# Fitting a helical minibinder to a bacterial DUF192 protein

The chemical problem at this site is how to cover nonpolar side chains scattered among charged groups and loop backbone. Burying the greasy parts is generally favorable, but polar atoms buried alongside them need partners to replace the water they lose. The target is a bacterial DUF192 domain-containing protein, and the binder is a helical miniprotein of 89 residues.

Target sequence: MNKKKVVKIINATNGHFLAKIAVYADSFFSRLVGLLGKKSLEEGEGLVLKPCNMVHTIGMRFDIDVLFLSEANEILYIINEMKPQKISPLIKKSVLVVELPAGTIQKTNTQIGDEIELLVENKPA

Starting binder: MSELREEAAGLHLKRFLQHQKDSILSSMDEEERESITDEELAEEMKAEVGGKTEEELYNILMSNYEDKPDEELEEMIEELKEQLEEENQ

Predicted complex (target, then binder):
């Protein structure tokens, strides 16, 4: 049985929320089910892929913003409004990728070198 | 000119296909890995990219590089070569 983790994503450098409900995909199966088949990614939504250092948008139907993060959750590389039918570079030091609604990076003034914080939702026992 | 784009696209495709192959294989248990044929793996990789062939993926990458200056292409080629060499050990 596969349970989805949900996290909040914050730009810790400037205090802006990047996502309030992001799915954490820590397996190949979770990633495959995540964005495939969606018609859009709504404001406040997001996807976290781990481990990940390369992504593509082949078969997607909307633009996304993409952040590549180091082991220390520092932004290494940014793709603003990545269009469908694209293949990213491989970012060697990236261990985690964040996918967000297109325009989020610009609206929050998020930049390479900013630190990202991921906050896991508490689960009752 | 187009020679740099062709080289960059070819190396990037090779890097991407290796990444996809590694991702698929790492999602399998040992019995699945031992039994999967090259043809079955190729079909899984093709499904991952919406049925696109390697030729179609190459053309996508060529389109992605259309407006890149030669200096940038040269840097990308060097990086891709390093990445592919590290993989071979």
């Amino acid at each position: 049985m596969n349970k989805k983790k949900v996290v909040k994503i914050i730009n810790a450098t400037n205090g802006h929320f990047l996502a309030k409900i992001a799915v954490y995909a820590d397996s190949f199966f979770s990633r495959l089910v995540g964005l495939l088949g969606k018609k859009s990614l709504e404001e406040g939504e997001g996807l976290v892929l781990k481990p990940c250092n390369m992504v593509h948008t082949i078969g997607m139907r909307f633009d996304i913003d993409v952040l590549f993060l180091s082991e220390a959750n520092e932004i290494l590389y940014i793709i603003n409004e990545m269009k469908p039918q694209k293949i990213s570079p491989l970012i060697k030091k990236s261990v985690l990728v964040v996918e967000l609604p297109a325009g989020t990076i610009q609206k929050t003034n998020t930049q390479i070198g900013d630190e990202i914080e991921l906050l896991v939702e508490n689960k009752p026992a | 000119m187009s020679e740099l784009r062709e080289e960059a696209a070819g190396l990037h495709l090779k890097r991407f296909l290796q990444h996809q192959k590694d991702s698929i294989l790492s999602s399998m248990d040992e019995e699945e890995r031992e039994s999967i044929t090259d043809e079955e793996l190729a079909e899984e990789m093709k499904a991952e990219v919406g049925g696109k062939t390697e030729e179609e993926l190459y053309n996508i990458l060529m389109s992605n590089y259309e407006d890149k200056p030669d200096e940038e292409l040269e840097e990308m080629i060097e990086e891709l070569k390093e990445q592919l060499e590290e993989e071979n050990q």

Every structure and binding effect described here comes from computation, with no laboratory measurement behind it. Each variant is compared with the parent sequence, meaning the best design up to that point. Replacements are always in the binder.

## L61W

This replacement in helix 4 is predicted to be strongly deleterious. The parent's L61 rests against target I87, a simple pairing of aliphatic side chains. With tryptophan, the binder has no reliable modelled placement, so the new contacts cannot be read. The indole may be too large for the space.

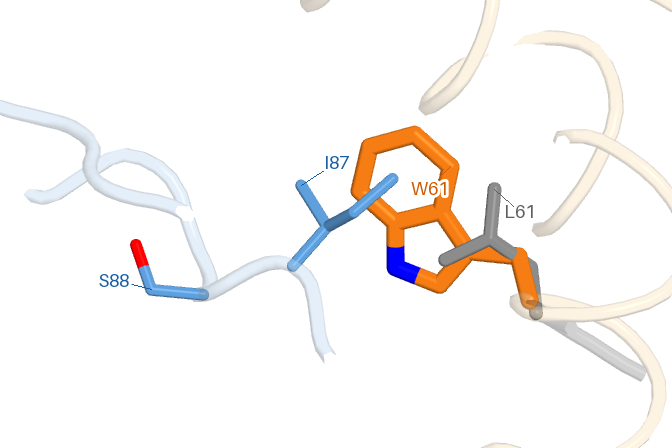
L61W beside target I87 and S88, with the old side chain in gray, the new one in orange and target residues in blue. The close-ups each come from a single predicted structure, whose polar contacts are dashed; the discussion ignores those that don't recur across predictions.

## R15W

Predicted binding is greatly reduced by R15W in helix 1. Arginine lies against target L90, and its flexible chain can offer nonpolar surface while steering the charge away. A rigid indole has less freedom, which may explain why the modelled complex becomes uncertain.

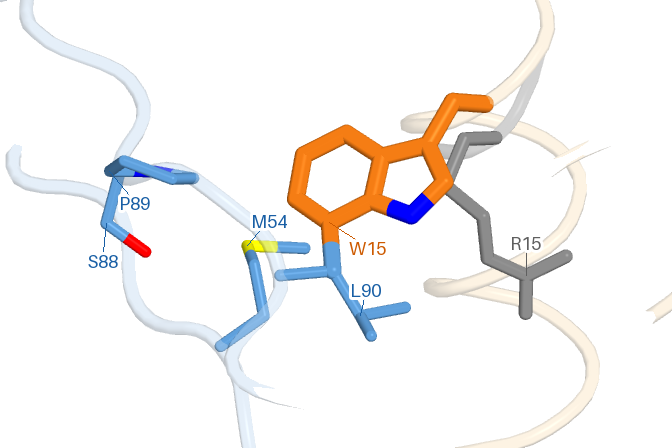
R15W with target M54, S88, P89 and L90.

## I60F

With I60F in helix 4, predicted affinity is much lower. The original isoleucine meets target I58, whereas the variant yields no trustworthy arrangement of the two proteins. Both side chains are hydrophobic, so the likely difficulty is the size and flat shape of the ring.

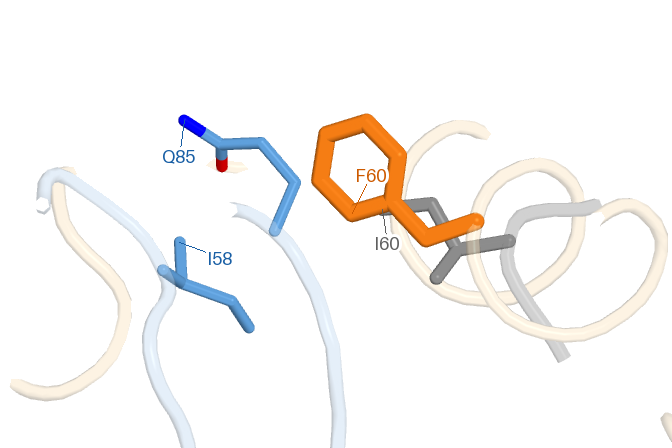
I60F near target I58 and Q85.

## Q83E

Q83E, in helix 5, is predicted to be deleterious. Glutamine donates a hydrogen bond to the backbone of target L90 and lies against both L90 and target K92. Glutamate only grazes them. Its charge might seem suited to the lysine, but a carboxylate cannot donate that hydrogen bond, a plausible cause of the loss.

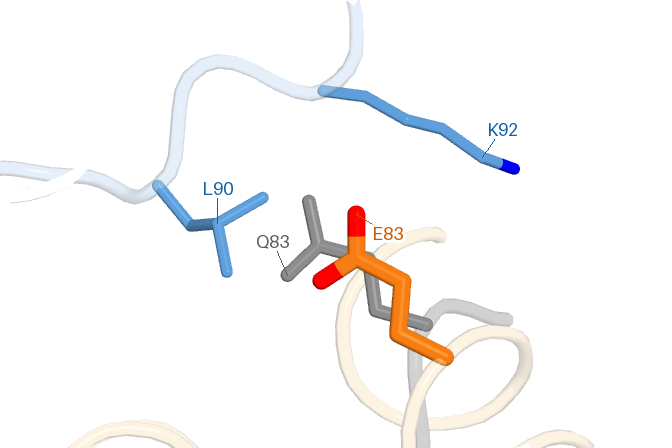
Q83E alongside target L90 and K92.

## V49I

Predicted binding is reduced by V49I in helix 3. Valine sits against target I58, while isoleucine makes only marginal contact with I58 and target H56. The added carbon thus gives no extra packing, perhaps because the larger branched side chain seats less well.

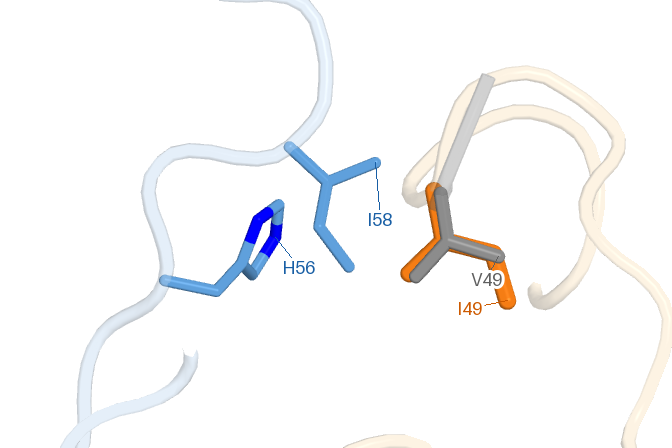
V49I next to target H56 and I58.

## K52F

Replacing the loop residue K52 with phenylalanine lowers predicted affinity. Both side chains lean on target I58, so the contacts do not explain the difference. Lysine may suit this spot by combining a hydrocarbon stem with a tip that stays solvated.

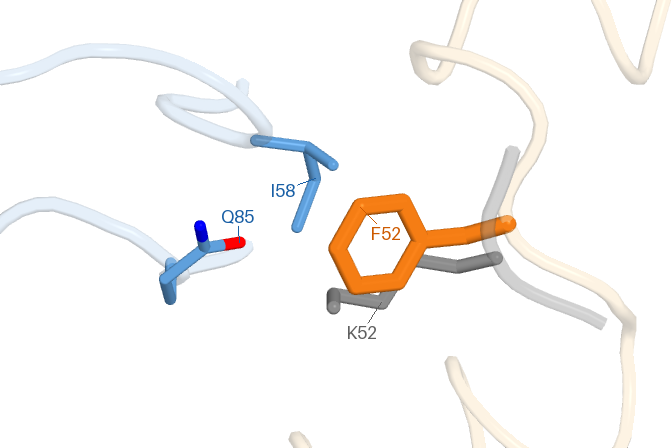
K52F with target I58 and Q85.

## R15Q

R15Q in helix 1 is predicted to be beneficial. Arginine contacts target L90, and glutamine keeps that contact while also meeting target M54. A shorter, uncharged side chain plausibly settles more easily against these nonpolar residues than arginine or tryptophan does. R15Q is carried into the parent sequence.

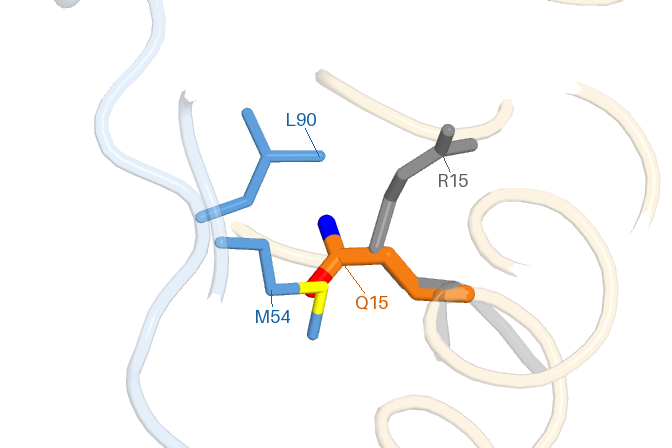
R15Q by target M54 and L90.

## I24V

Predicted binding is essentially unchanged by I24V in helix 1. Isoleucine touches target F28, and the shorter valine has no persistent target contact. This hydrophobic contact appears to contribute little. The parent keeps I24.

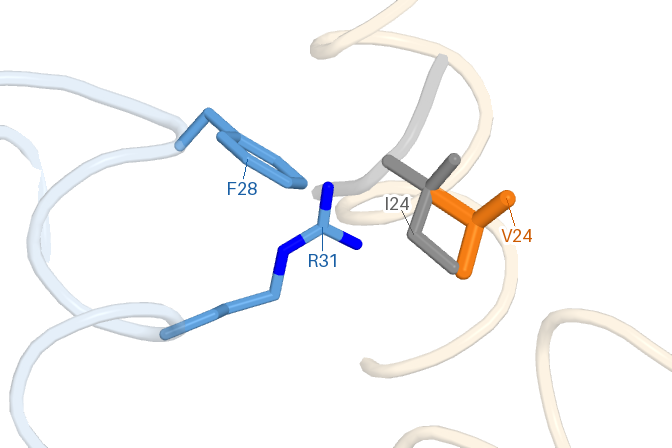
I24V near target F28 and R31.

## S27W

S27W, also in helix 1, is predicted to be neutral. The binder's serine meets target F28, whereas tryptophan spreads across the target's D26, S27, F28 and P51. There is room for a ring here, but covering partly polar surface may cost as much as it returns. Serine stays.

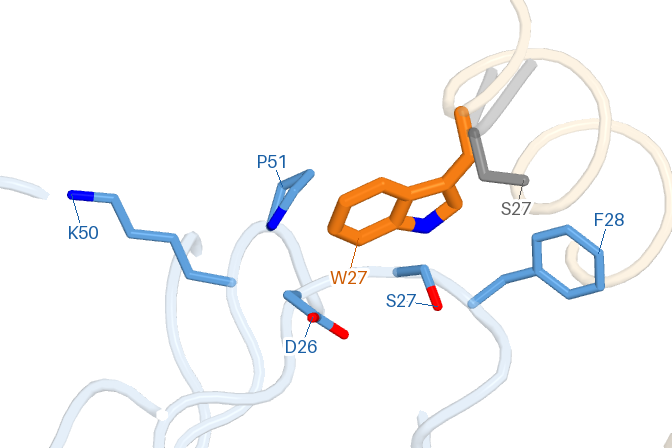
Binder S27W with target D26, S27, F28, K50 and P51.

## Q83E revisited

In the parent containing R15Q, Q83E leaves predicted affinity about the same. Here the helix 5 glutamine only brushes target L90 and K92, and glutamate brushes L90 alone. With no backbone hydrogen bond to lose this time, the replacement probably costs less, a reminder that an effect depends on its background. Q83 is retained.

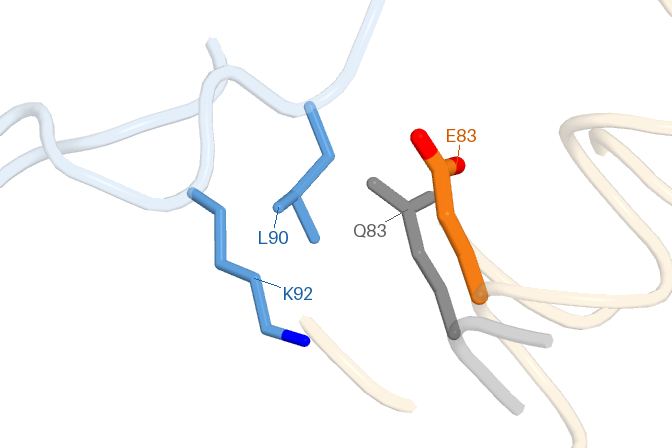
Q83E in the R15Q background, beside target L90 and K92.

## H19P

H19P in helix 1 is predicted to be severely deleterious. In this parent, histidine hydrogen-bonds to target N53 and lies against target M54. The proline variant cannot be placed on the target with confidence. Proline lacks both a polar side chain and the backbone NH that sustains a helix, so it could disturb local structure as well as contacts.

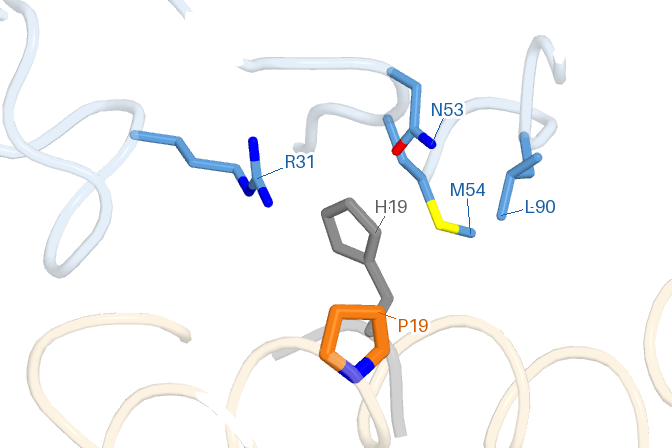
H19P with target R31, N53, M54 and L90.

## Q15Y

Predicted affinity falls sharply with Q15Y in helix 1. Glutamine fits against target M54 and L90, but tyrosine leaves the binding geometry unresolved. Together with the tryptophan result, this suggests that position 15 accommodates slender, flexible side chains better than bulky rings.

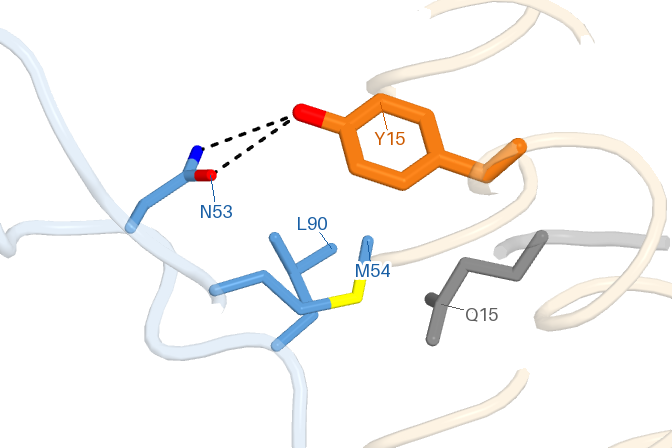
Q15Y near target N53, M54 and L90.

## V49R

V49R in helix 3 is predicted to be neutral and is not adopted. Valine's packing against target I58 gives way to light contact with I58 and target H56, while binder E48 gains a backbone hydrogen bond to H56. That bond may offset the looser fit. Since arginine is tolerated and isoleucine, in the earlier parent, is not, size alone is a poor guide here.

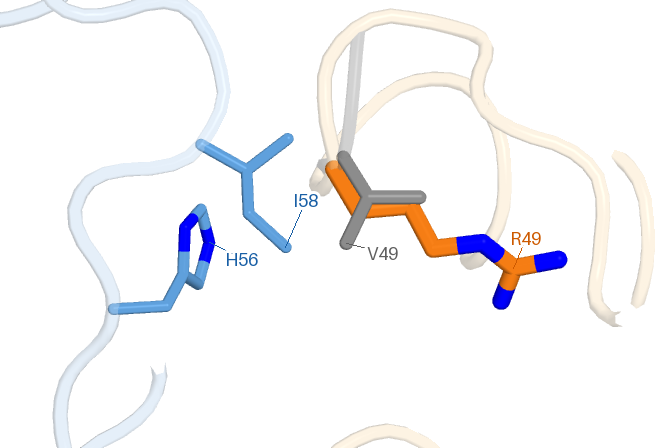
V49R beside target H56 and I58.

## N64Q

Predicted binding is improved by N64Q in helix 4. Asparagine and glutamine both lie against target K86 and hydrogen-bond to the backbone of target I87, so the contacts alone do not account for the gain. The extra methylene may let the amide reach its partner with better geometry. N64Q joins R15Q in the parent sequence.

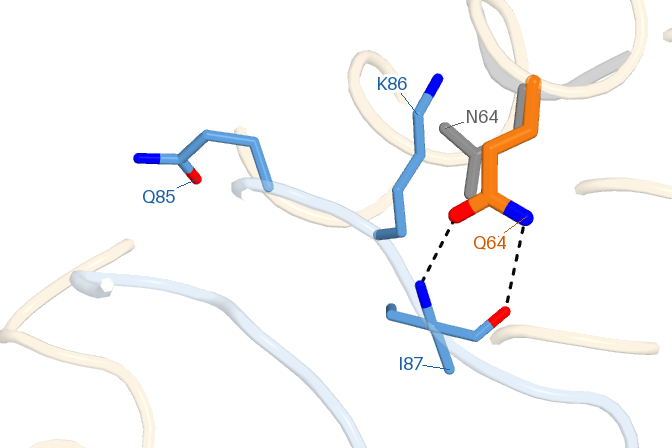
N64Q along target Q85, K86 and I87.

## H19Y

H19Y in helix 1 makes little difference to predicted affinity. Histidine hydrogen-bonds to target N53, while tyrosine bonds to the backbone of target N53 and M54, and both rest against M54. Unlike proline, either polar ring seems able to serve this position. The parent keeps histidine.

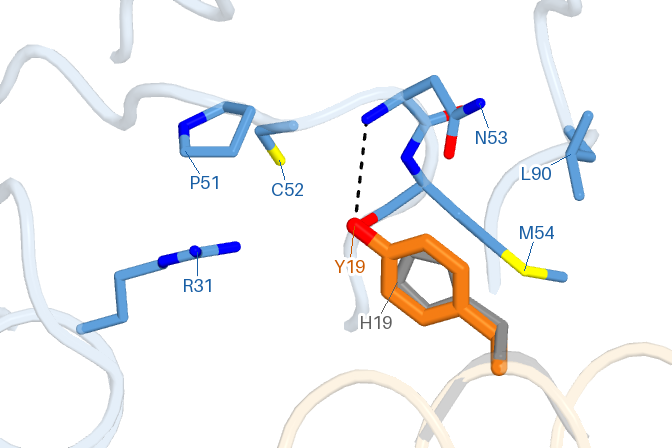
H19Y among target R31, P51, C52, N53, M54 and L90.

## E44R

The charge reversal E44R in helix 3 is predicted to be neutral. Glutamate forms a salt bridge with target R31, and arginine finds no lasting partner. Meanwhile, binder E48 trades its hydrogen bond to target H56 for one involving backbone. The salt bridge may be worth little because water competes for both charges. E44 remains.

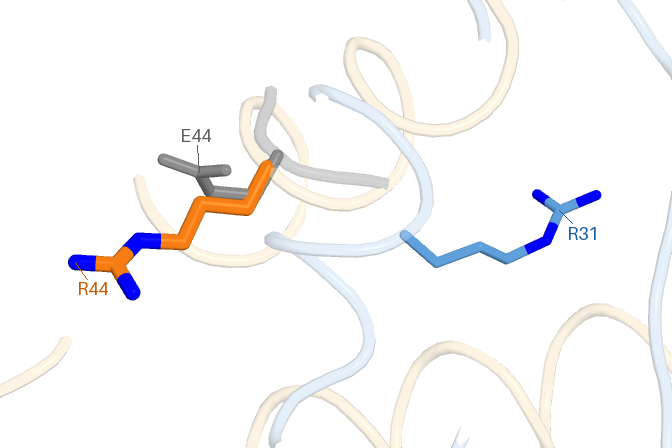
E44R and target R31.

## L61H

Predicted affinity is lower with L61H in helix 4. Histidine, like leucine, contacts target I87. Elsewhere, binder L57 gains contact with target I58 and binder I60 with target Q85, but binder Q83 loses the hydrogen bond that it makes to the target L90 backbone in this parent. The interface appears to shift, and as with tryptophan, a ring probably matches I87 less well than leucine does.

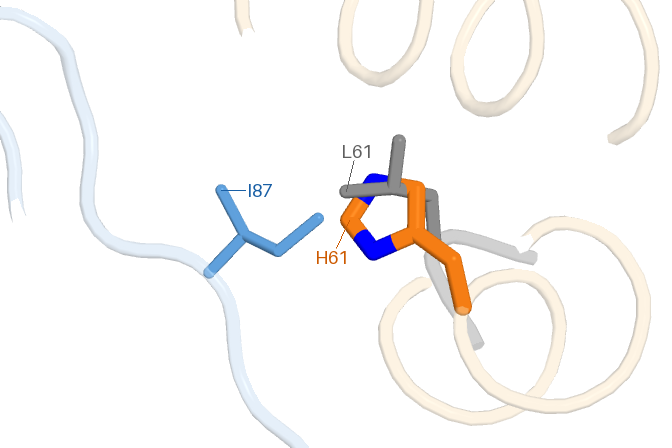
L61H against target I87.

## E86Q

E86Q in helix 5 leaves predicted binding unchanged. The salt bridge to target K92 becomes a hydrogen bond to the same lysine, suggesting that a neutral polar partner is enough. The replacement is not carried forward.

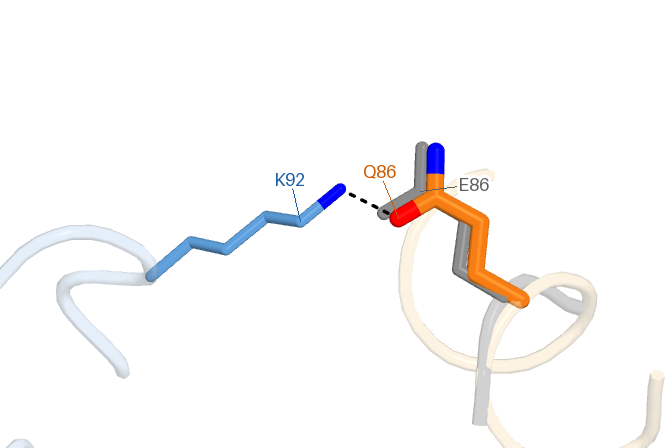
E86Q facing target K92.

## F16I

F16I in helix 1 is predicted to be strongly deleterious. Phenylalanine spans target M54, H56 and I87, while isoleucine keeps M54 and I87 but no longer reaches H56. The hydrogen bonds from binder H19 to target N53 and from binder E48 to target H56 also disappear. The ring seems to fill a central space and hold neighboring polar contacts in position.

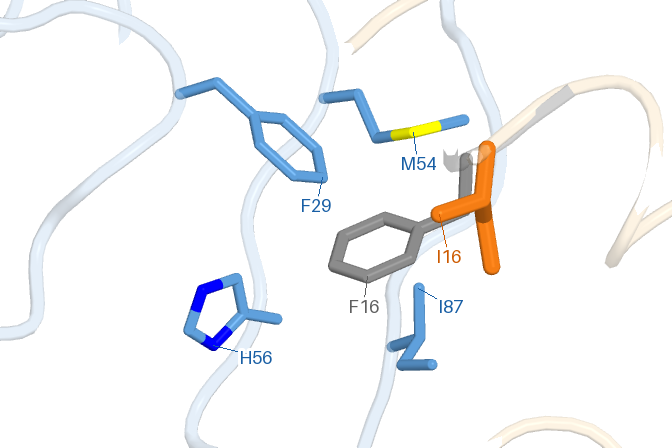
F16I with target F29, M54, H56 and I87.

## The resulting design

The best design is R15Q/N64Q. Its predicted binding is greatly improved over the start, and its interface is modelled with confidence.

Final binder: MSELREEAAGLHLKQFLQHQKDSILSSMDEEERESITDEELAEEMKAEVGGKTEEELYNILMSQYEDKPDEELEEMIEELKEQLEEENQ

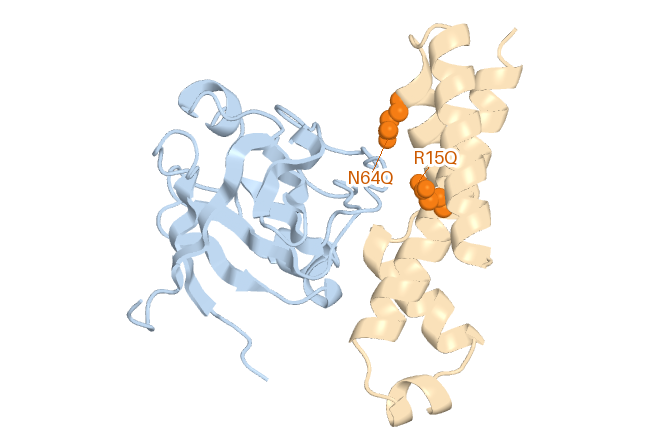
The final complex, with the target in pale blue, the binder in pale orange and the R15Q/N64Q side chains as orange spheres.

## What this target wants from a binder

The predictions favor a closely fitted nonpolar center. Binder F16 supplies an aromatic ring across target M54, H56 and I87, and binder L61 adds an aliphatic contact with I87. Around target I58, the preferred set is the binder's V49, I60 and flexible K52.

Around that center, the models favor neutral polar side chains of the right reach: glutamine at binder position 15 against target M54 and L90, glutamine at 64 for the target I87 backbone, and histidine or tyrosine at 19 near target N53. Binder H12 and Q83 also bond to the target's backbone, at S88 and L90, and binder E48 engages target R31 and H56, although H12 and E48 are untested by replacement. Binder positions 24, 27, 44 and 86 look more forgiving, with neither salt bridge appearing essential on its own.

The predictions argue against aromatic replacements at binder positions 15, 52, 60 and 61, isoleucine at 16 or 49, proline at 19, and glutamate at 83 where it would remove a backbone hydrogen bond. Across this site, they favor matching shape and hydrogen-bond geometry over adding hydrophobic bulk.